# Designing a minibinder for a DUF5666 domain-containing protein

The target is a DUF5666 domain-containing protein from unclassified Acidobacteriota.

Target sequence, possibly a single domain of the protein: MKAFRTFIWLAVVAMAAPAAAHHGRGQSFDMKKQVTLKGSVSQVKWQNPHVLIFIDVTDDNGKMVTWGFENSNVHTLATQGYNRNTLKVGQPVTAIVNPATNGEPLGIIVKVILADGKEIMSRERGNPVD

Starting binder sequence: MSPKERLIEAIEDEQQAQDQVVYQGFRTEYMALMRVLNAARASGSEAGQEVARETKERMARLFAKYDRINAEMDRAFDELLERVRRQ

All structures and effects on binding described here come from computation, not from measurement.

## M34I

Met34, on the binder's first helix, rests against the target's Phe54, Trp67, Gly68 and Leu106. What happens when isoleucine takes its place?

Computed binding goes down, so the starting design remains the reference, the best design so far and the basis for the next variant. Ile34 keeps only Phe54, the binder shifts, and its Phe26 loses contact with the target's Lys45. In this setting, the shorter, branched side chain probably covers the patch less well.

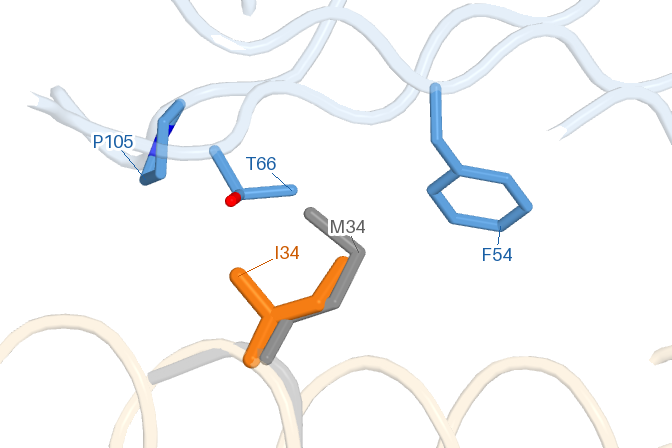
M34I near the target's Phe54, Thr66 and Pro105, with the old binder laid onto the new pose, the old side chain in gray, the new in orange and target residues in blue. In every panel, a dashed line is a polar contact in that particular model; the description keeps to bonds found in a majority of the models.

## F26A/Y66A

The binder's Phe26 lies against the target's Lys45 and Leu52, while Tyr66, on the second helix, grazes Lys45. How does the design fare with alanine at both positions?

The predicted effect is strongly negative, and the binder can no longer be placed reliably on the target. Losing the packing of Phe26 is a plausible cause, although the two changes are not tested separately.

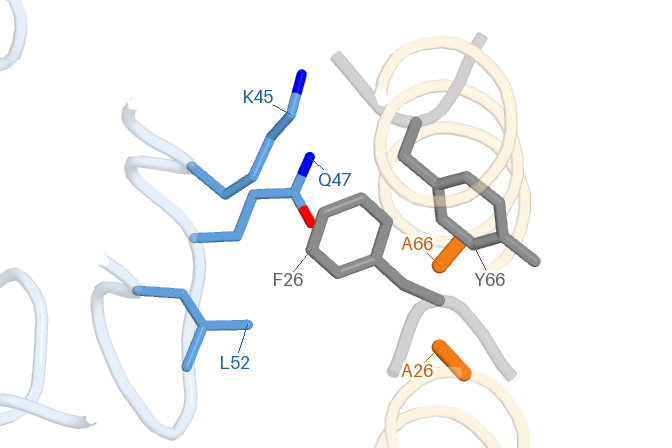
F26A/Y66A with the target's Lys45, Gln47 and Leu52.

## V22L

Val22, on the binder's first helix, has no lasting contact with the target. Does it matter if it becomes leucine?

This change is predicted to improve binding, and the variant becomes the reference. Leu22 has no stable partner either, but the binder's Asp19 now meets the target's Asn48, and its Arg27 hydrogen-bonds to the target's Gln27. Leucine suits a helix better than valine does, so the benefit may be indirect.

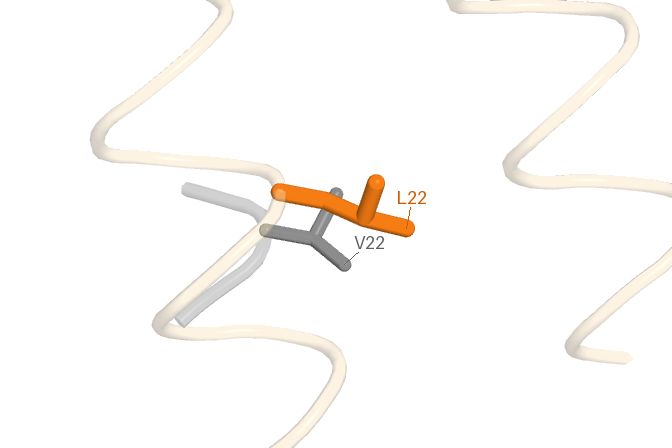
V22L, with no target residue close enough to draw.

## M34S

In this reference, the binder's Met34 touches the target's Phe54 and Thr66. What would serine do here?

The variant is predicted to bind much worse. Ser34 only brushes the target's Thr66 and Pro105, and the binder moves. Its Phe26 leaves the target's Lys45, while its Arg27 and Asn38 lose their respective hydrogen bonds to Gln27 and the Thr66 backbone. A small polar side chain probably offers too little nonpolar surface to seat the helix.

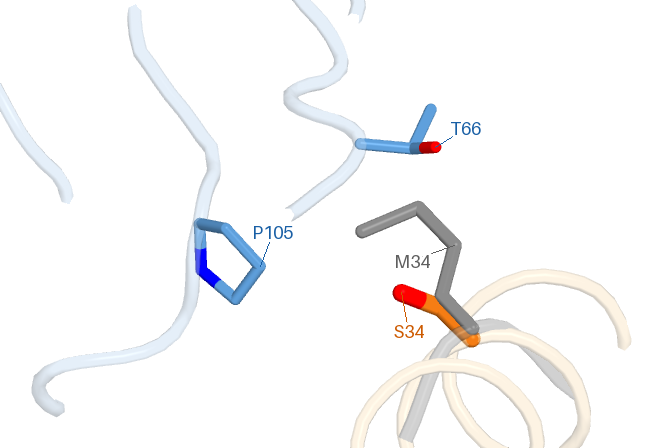
M34S beside the target's Thr66 and Pro105, with the old binder laid onto the new pose.

## R27P/D74A

The binder's Arg27 lies against the target's Gln27 and hydrogen-bonds to it, while Asp74, on the second helix, hydrogen-bonds to the target's Gln47. What follows from making them proline and alanine?

The pair is predicted to impair binding. Pro27 skims the target's Arg25 and Leu52, and Ala74 has no stable partner. The binder's Phe63 trades the target's Phe54 for Val44, and its Asn70 loses Gln47. Both the missing hydrogen bonds and proline's tendency to disrupt a helix could contribute.

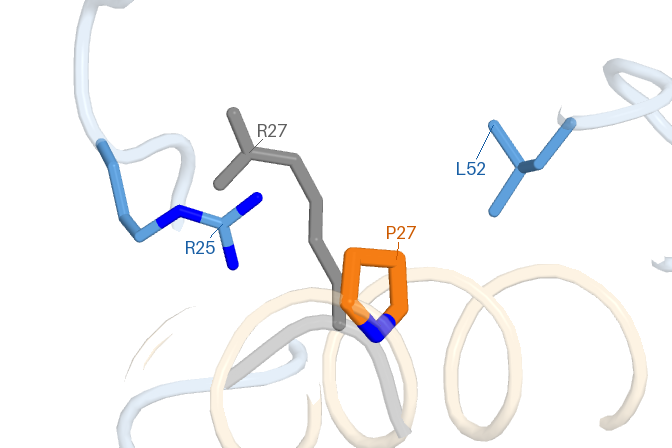
R27P near the target's Arg25 and Leu52, with the old binder laid onto the new pose.

## F63V

From the binder's second helix, Phe63 reaches the target's Gln43, Lys45 and Phe54. How does valine compare?

Computed binding goes up, and F63V joins V22L in the reference. Val63 touches only Gln43, and the binder settles into a different position. The smaller side chain may allow a better overall fit, though its own contacts do not explain the gain.

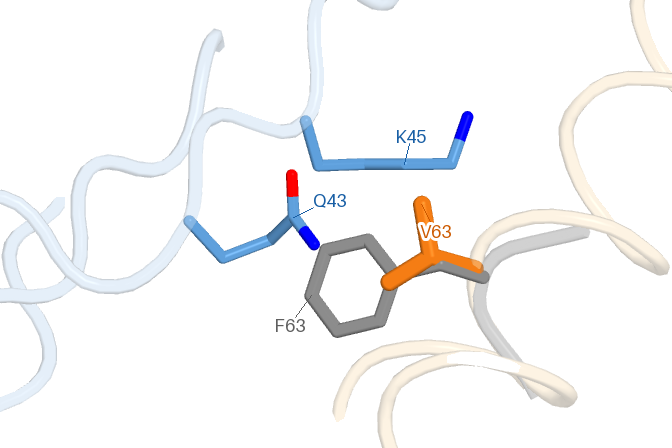
F63V with the target's Gln43 and Lys45, the old binder overlaid on the new pose.

## V21S

Val21 sits on the binder's first helix without a regular partner on the target. What is the effect of serine there?

Predicted binding is about the same, and the change is not kept. The pose moves, but Ser21 also makes no lasting contact, which suggests that this side chain contributes little to the interface.

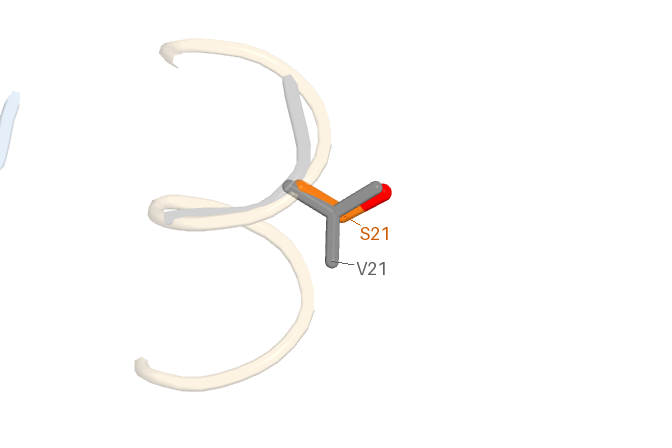
V21S, with the old binder laid onto the new pose and no target residue near enough to show.

## M34V

The binder's Met34 still lies against the target's Phe54 and Thr66. What if it becomes valine?

The predicted effect is neutral, and the reference keeps methionine. Val34 touches only Thr66, but the binder shifts and its Arg27 gains contact with the target's Leu52, which may compensate. Valine is smaller than isoleucine, so size alone cannot explain the results at this position; the two are also tested in different references.

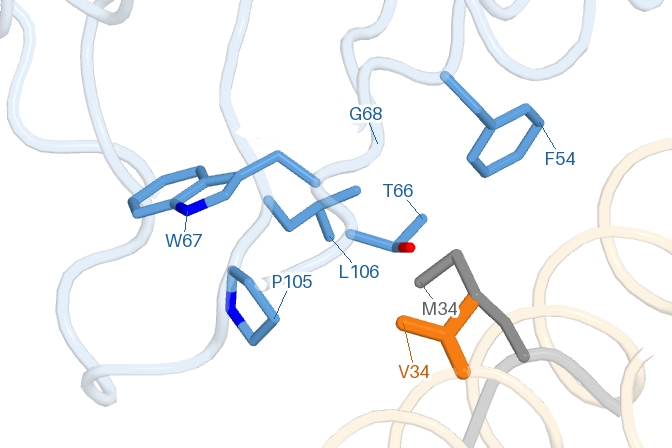
M34V among the target's Phe54, Thr66, Trp67, Gly68, Pro105 and Leu106.

## M31F/Y66F

Met31, on the binder's first helix, contacts the target's Leu106, and the binder's Tyr66 just reaches the target's Lys45. What does phenylalanine at both positions do?

This variant is predicted to bind better, and both changes enter the reference. Phe31 contacts the target's Phe54 as well as Leu106, while Phe66 still only grazes Lys45. Fuller coverage of that hydrophobic patch is a likely reason, but removing the tyrosine hydroxyl may also count.

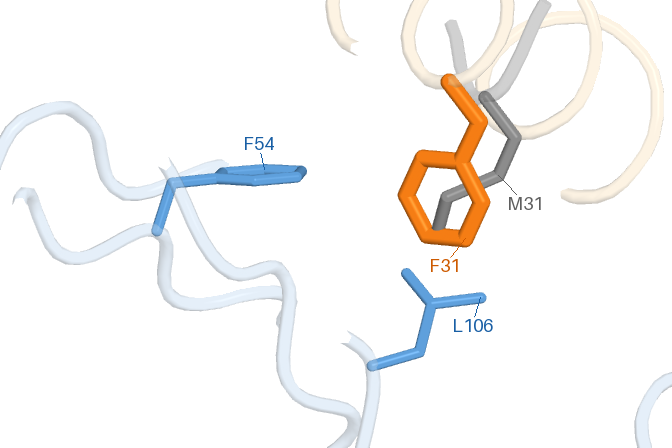
M31F with the target's Phe54 and Leu106.

## A42W

Ala42, toward the end of the binder's first helix, lightly touches the target's Lys63. How does the design respond to tryptophan?

Computed binding hardly moves, so alanine stays. Trp42 lies against Lys63 and forms a backbone hydrogen bond with it. These added contacts may be too exposed to water to bring a net benefit.

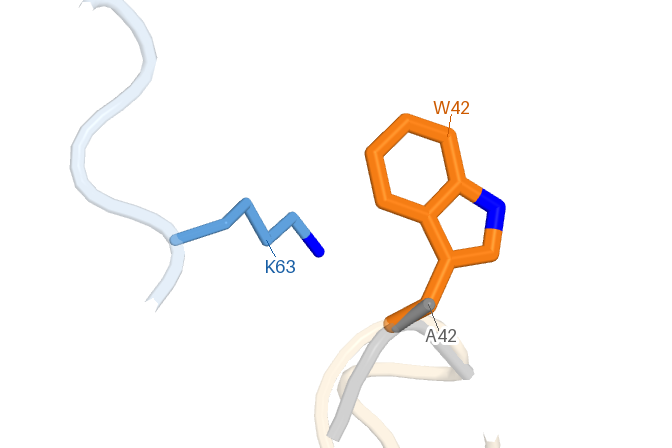
A42W next to the target's Lys63.

## D19L

On the binder's first helix, Asp19 rests against the target's Asn48. What happens with leucine, which is similar in shape but nonpolar?

The change is predicted to impair binding severely, and no dependable pose emerges. Asn48 is a polar loop residue, and its surroundings may favor a carboxylate over a hydrocarbon. That contact alone, however, does not explain so large a loss.

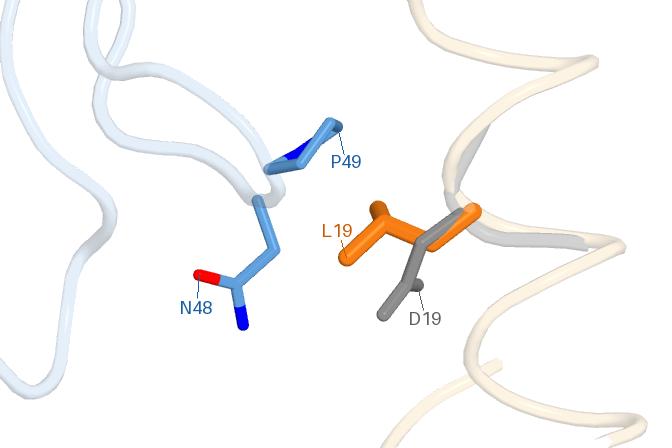
D19L near the target's Asn48 and Pro49, with the variant laid onto the earlier design's pose.

## N38E

Asn38, on the binder's first helix, touches the target's Val65 and hydrogen-bonds to the backbone of Thr66. How does glutamate fare in its place?

Computed binding goes down sharply, and the binder's placement becomes uncertain. Asparagine's amide can both donate and accept hydrogen bonds, whereas glutamate's longer, charged side chain only accepts them. It probably cannot make the same fit with the target's strand.

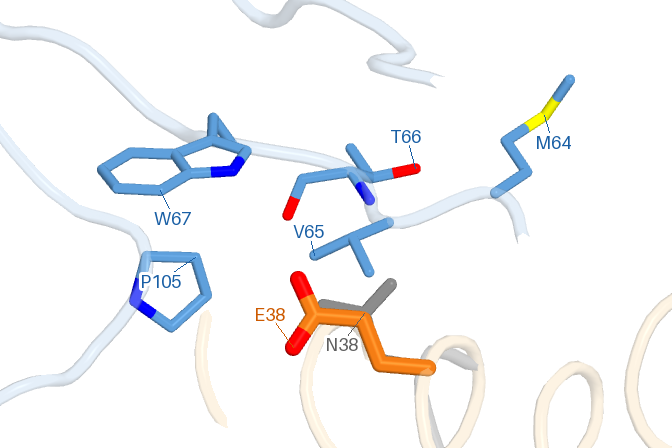
N38E near the target's Met64, Val65, Thr66, Trp67 and Pro105, with the variant laid onto the earlier design's pose.

## Q18V

Gln18, on the binder's first helix, contacts Val13 in a helical part of the target. What comes of replacing the glutamine with valine?

The variant is predicted to bind about as well as the reference, which keeps Gln18. Val18 has no lasting contact with the target, so the original one seems to be worth little.

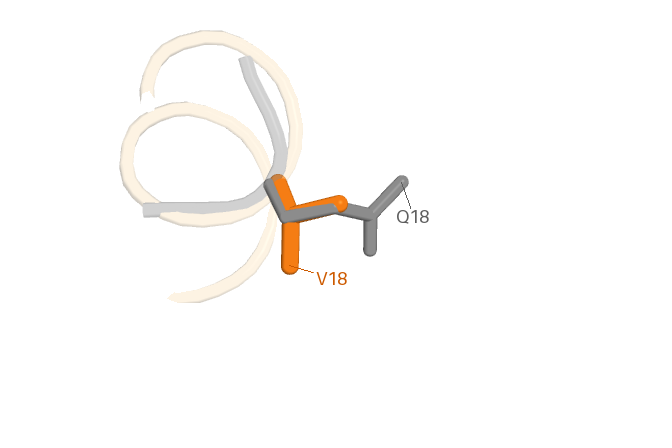
Q18V, with the old binder laid onto the new pose and no target residue within drawing range.

## F26L/Y30F

The binder's Phe26 covers the target's Lys45 and Leu52, and Tyr30, one helical turn along, meets the target's Gln43 and Phe54. What if they become leucine and phenylalanine, respectively?

The predicted effect is negative. Leu26 keeps only Lys45, and Phe30 touches Lys45 and Phe54. As the binder shifts, its Arg27, Met34 and Leu37 gain packing against the target's Glu70, Leu106 and Thr66, respectively. These gains apparently fail to offset the loss of the Phe26 ring, the Tyr30 hydroxyl, or both.

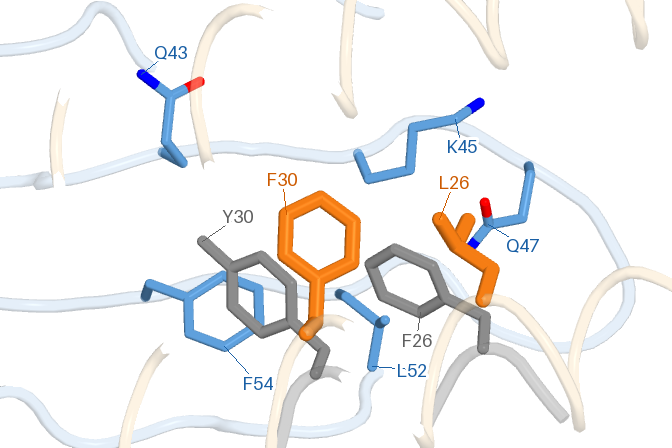
F26L/Y30F with the target's Gln43, Lys45, Gln47, Leu52 and Phe54.

## K56R

Lys56, on the binder's second helix, makes glancing contact with the target's Asp56. Does arginine behave differently?

Computed binding is essentially unchanged, and lysine is retained. Arg56 forms no persistent contact, so a nearby opposite charge does not appear sufficient to make a salt bridge.

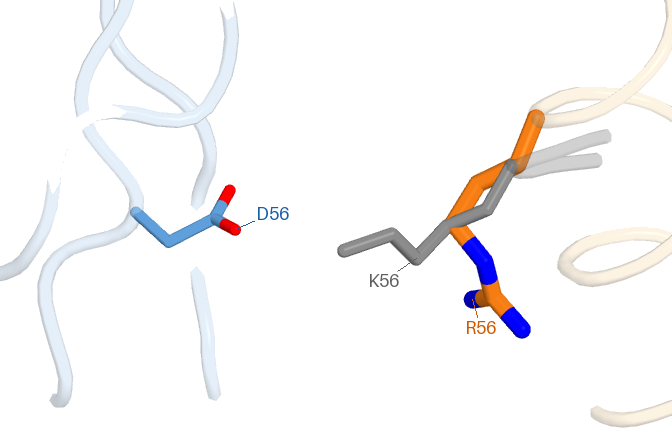
K56R with the target's Asp56.

## E14L/M34V

Glu14, on the binder's first helix, touches the target's Val13, while the binder's Met34 meets Phe54 and Thr66. What results from leucine at 14 together with valine at 34?

This combination is predicted to bind worse. Leu14 has no stable partner, Val34 keeps both target contacts, and the binder shifts, bringing its Arg27 against the target's Leu52. The earlier neutral result for M34V casts suspicion on E14L, but the reference has since gained M31F/Y66F, so the cause remains open.

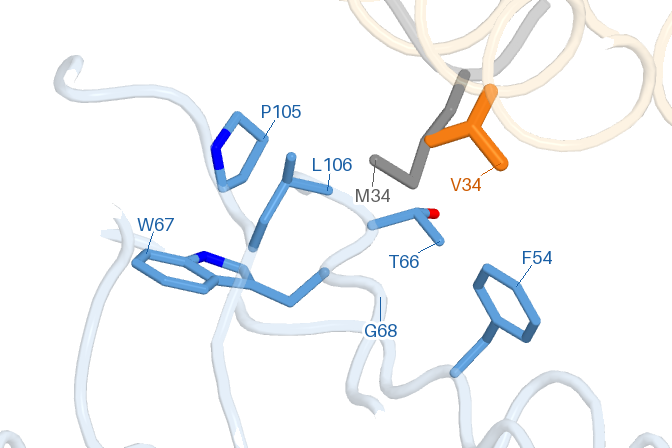
M34V with the target's Phe54, Thr66, Trp67, Gly68, Pro105 and Leu106.

## K56R/L80D

The binder's Lys56 brushes the target's Asp56, and Leu80, late in the second helix, lies against the target's Trp9. What do arginine at 56 and aspartate at 80 do together?

Predicted binding stays roughly level, and neither change is adopted. The pose moves, and neither new residue holds a contact with the target. The packing of Leu80 against Trp9 therefore seems dispensable.

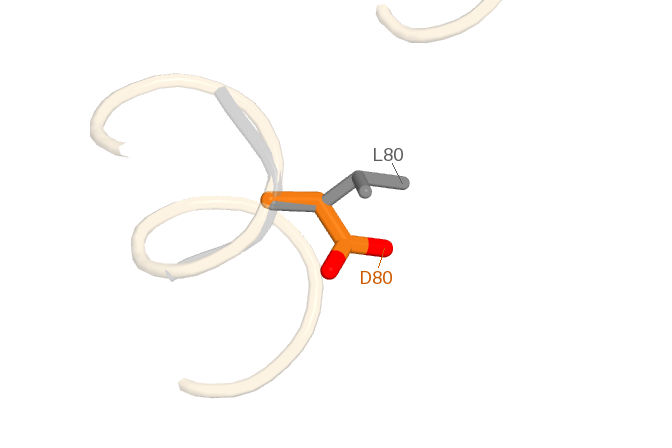
L80D, with the old binder laid onto the new pose and no target residue close enough to draw.

## The final design and what the predictions favor

The best design carries V22L/M31F/F63V/Y66F. It is predicted to bind far better than the starting design, and its interface is modelled with confidence.

Final binder sequence: MSPKERLIEAIEDEQQAQDQVLYQGFRTEYFALMRVLNAARASGSEAGQEVARETKERMARLVAKFDRINAEMDRAFDELLERVRRQ

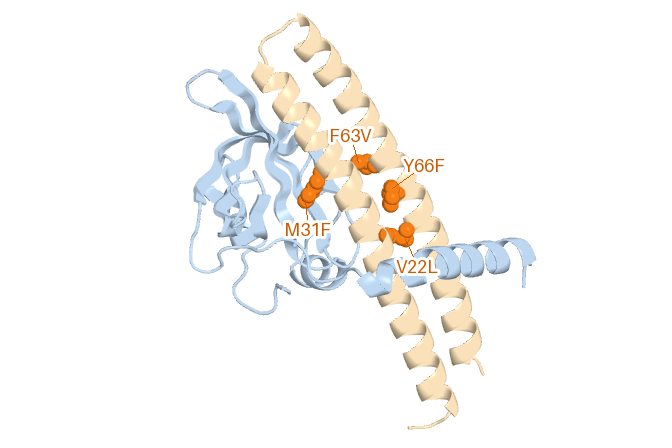
The whole final complex, with the target in pale blue, the binder in pale orange and side chains that differ from the start as orange spheres.

The predictions favor a binder whose first helix lays aromatic and nonpolar side chains across the target's strands. The binder's Phe26, Tyr30, Phe31 and Met34 together cover the target's Lys45, Leu52, Phe54 and Leu106. Methionine is the safest choice at 34, with valine tolerated in one setting. Leucine is preferred to valine at binder position 22, despite making no lasting contact, and valine to phenylalanine at 63.

Around this core, the predictions favor keeping the binder's polar Asp19 by the target's Asn48, and its Asn38 by the Thr66 backbone. The model also sets the binder's Tyr23 against the target's Pro49, His50 and Leu52. Salt bridges run from the binder's Arg27, Arg35, Arg41 and Asp67 to the target's Glu70, Glu104, Asp56 and Lys45, respectively, although no variant isolates the value of these bridges or of Tyr23.

The changes tried at binder positions 18, 21, 42, 56 and 80 make little predicted difference. The predictions argue against leucine at 19, glutamate at 38, and serine or isoleucine at 34. On the less direct evidence of paired changes, they also discourage leucine at 14, proline at 27 and removing the aromatic ring at 26.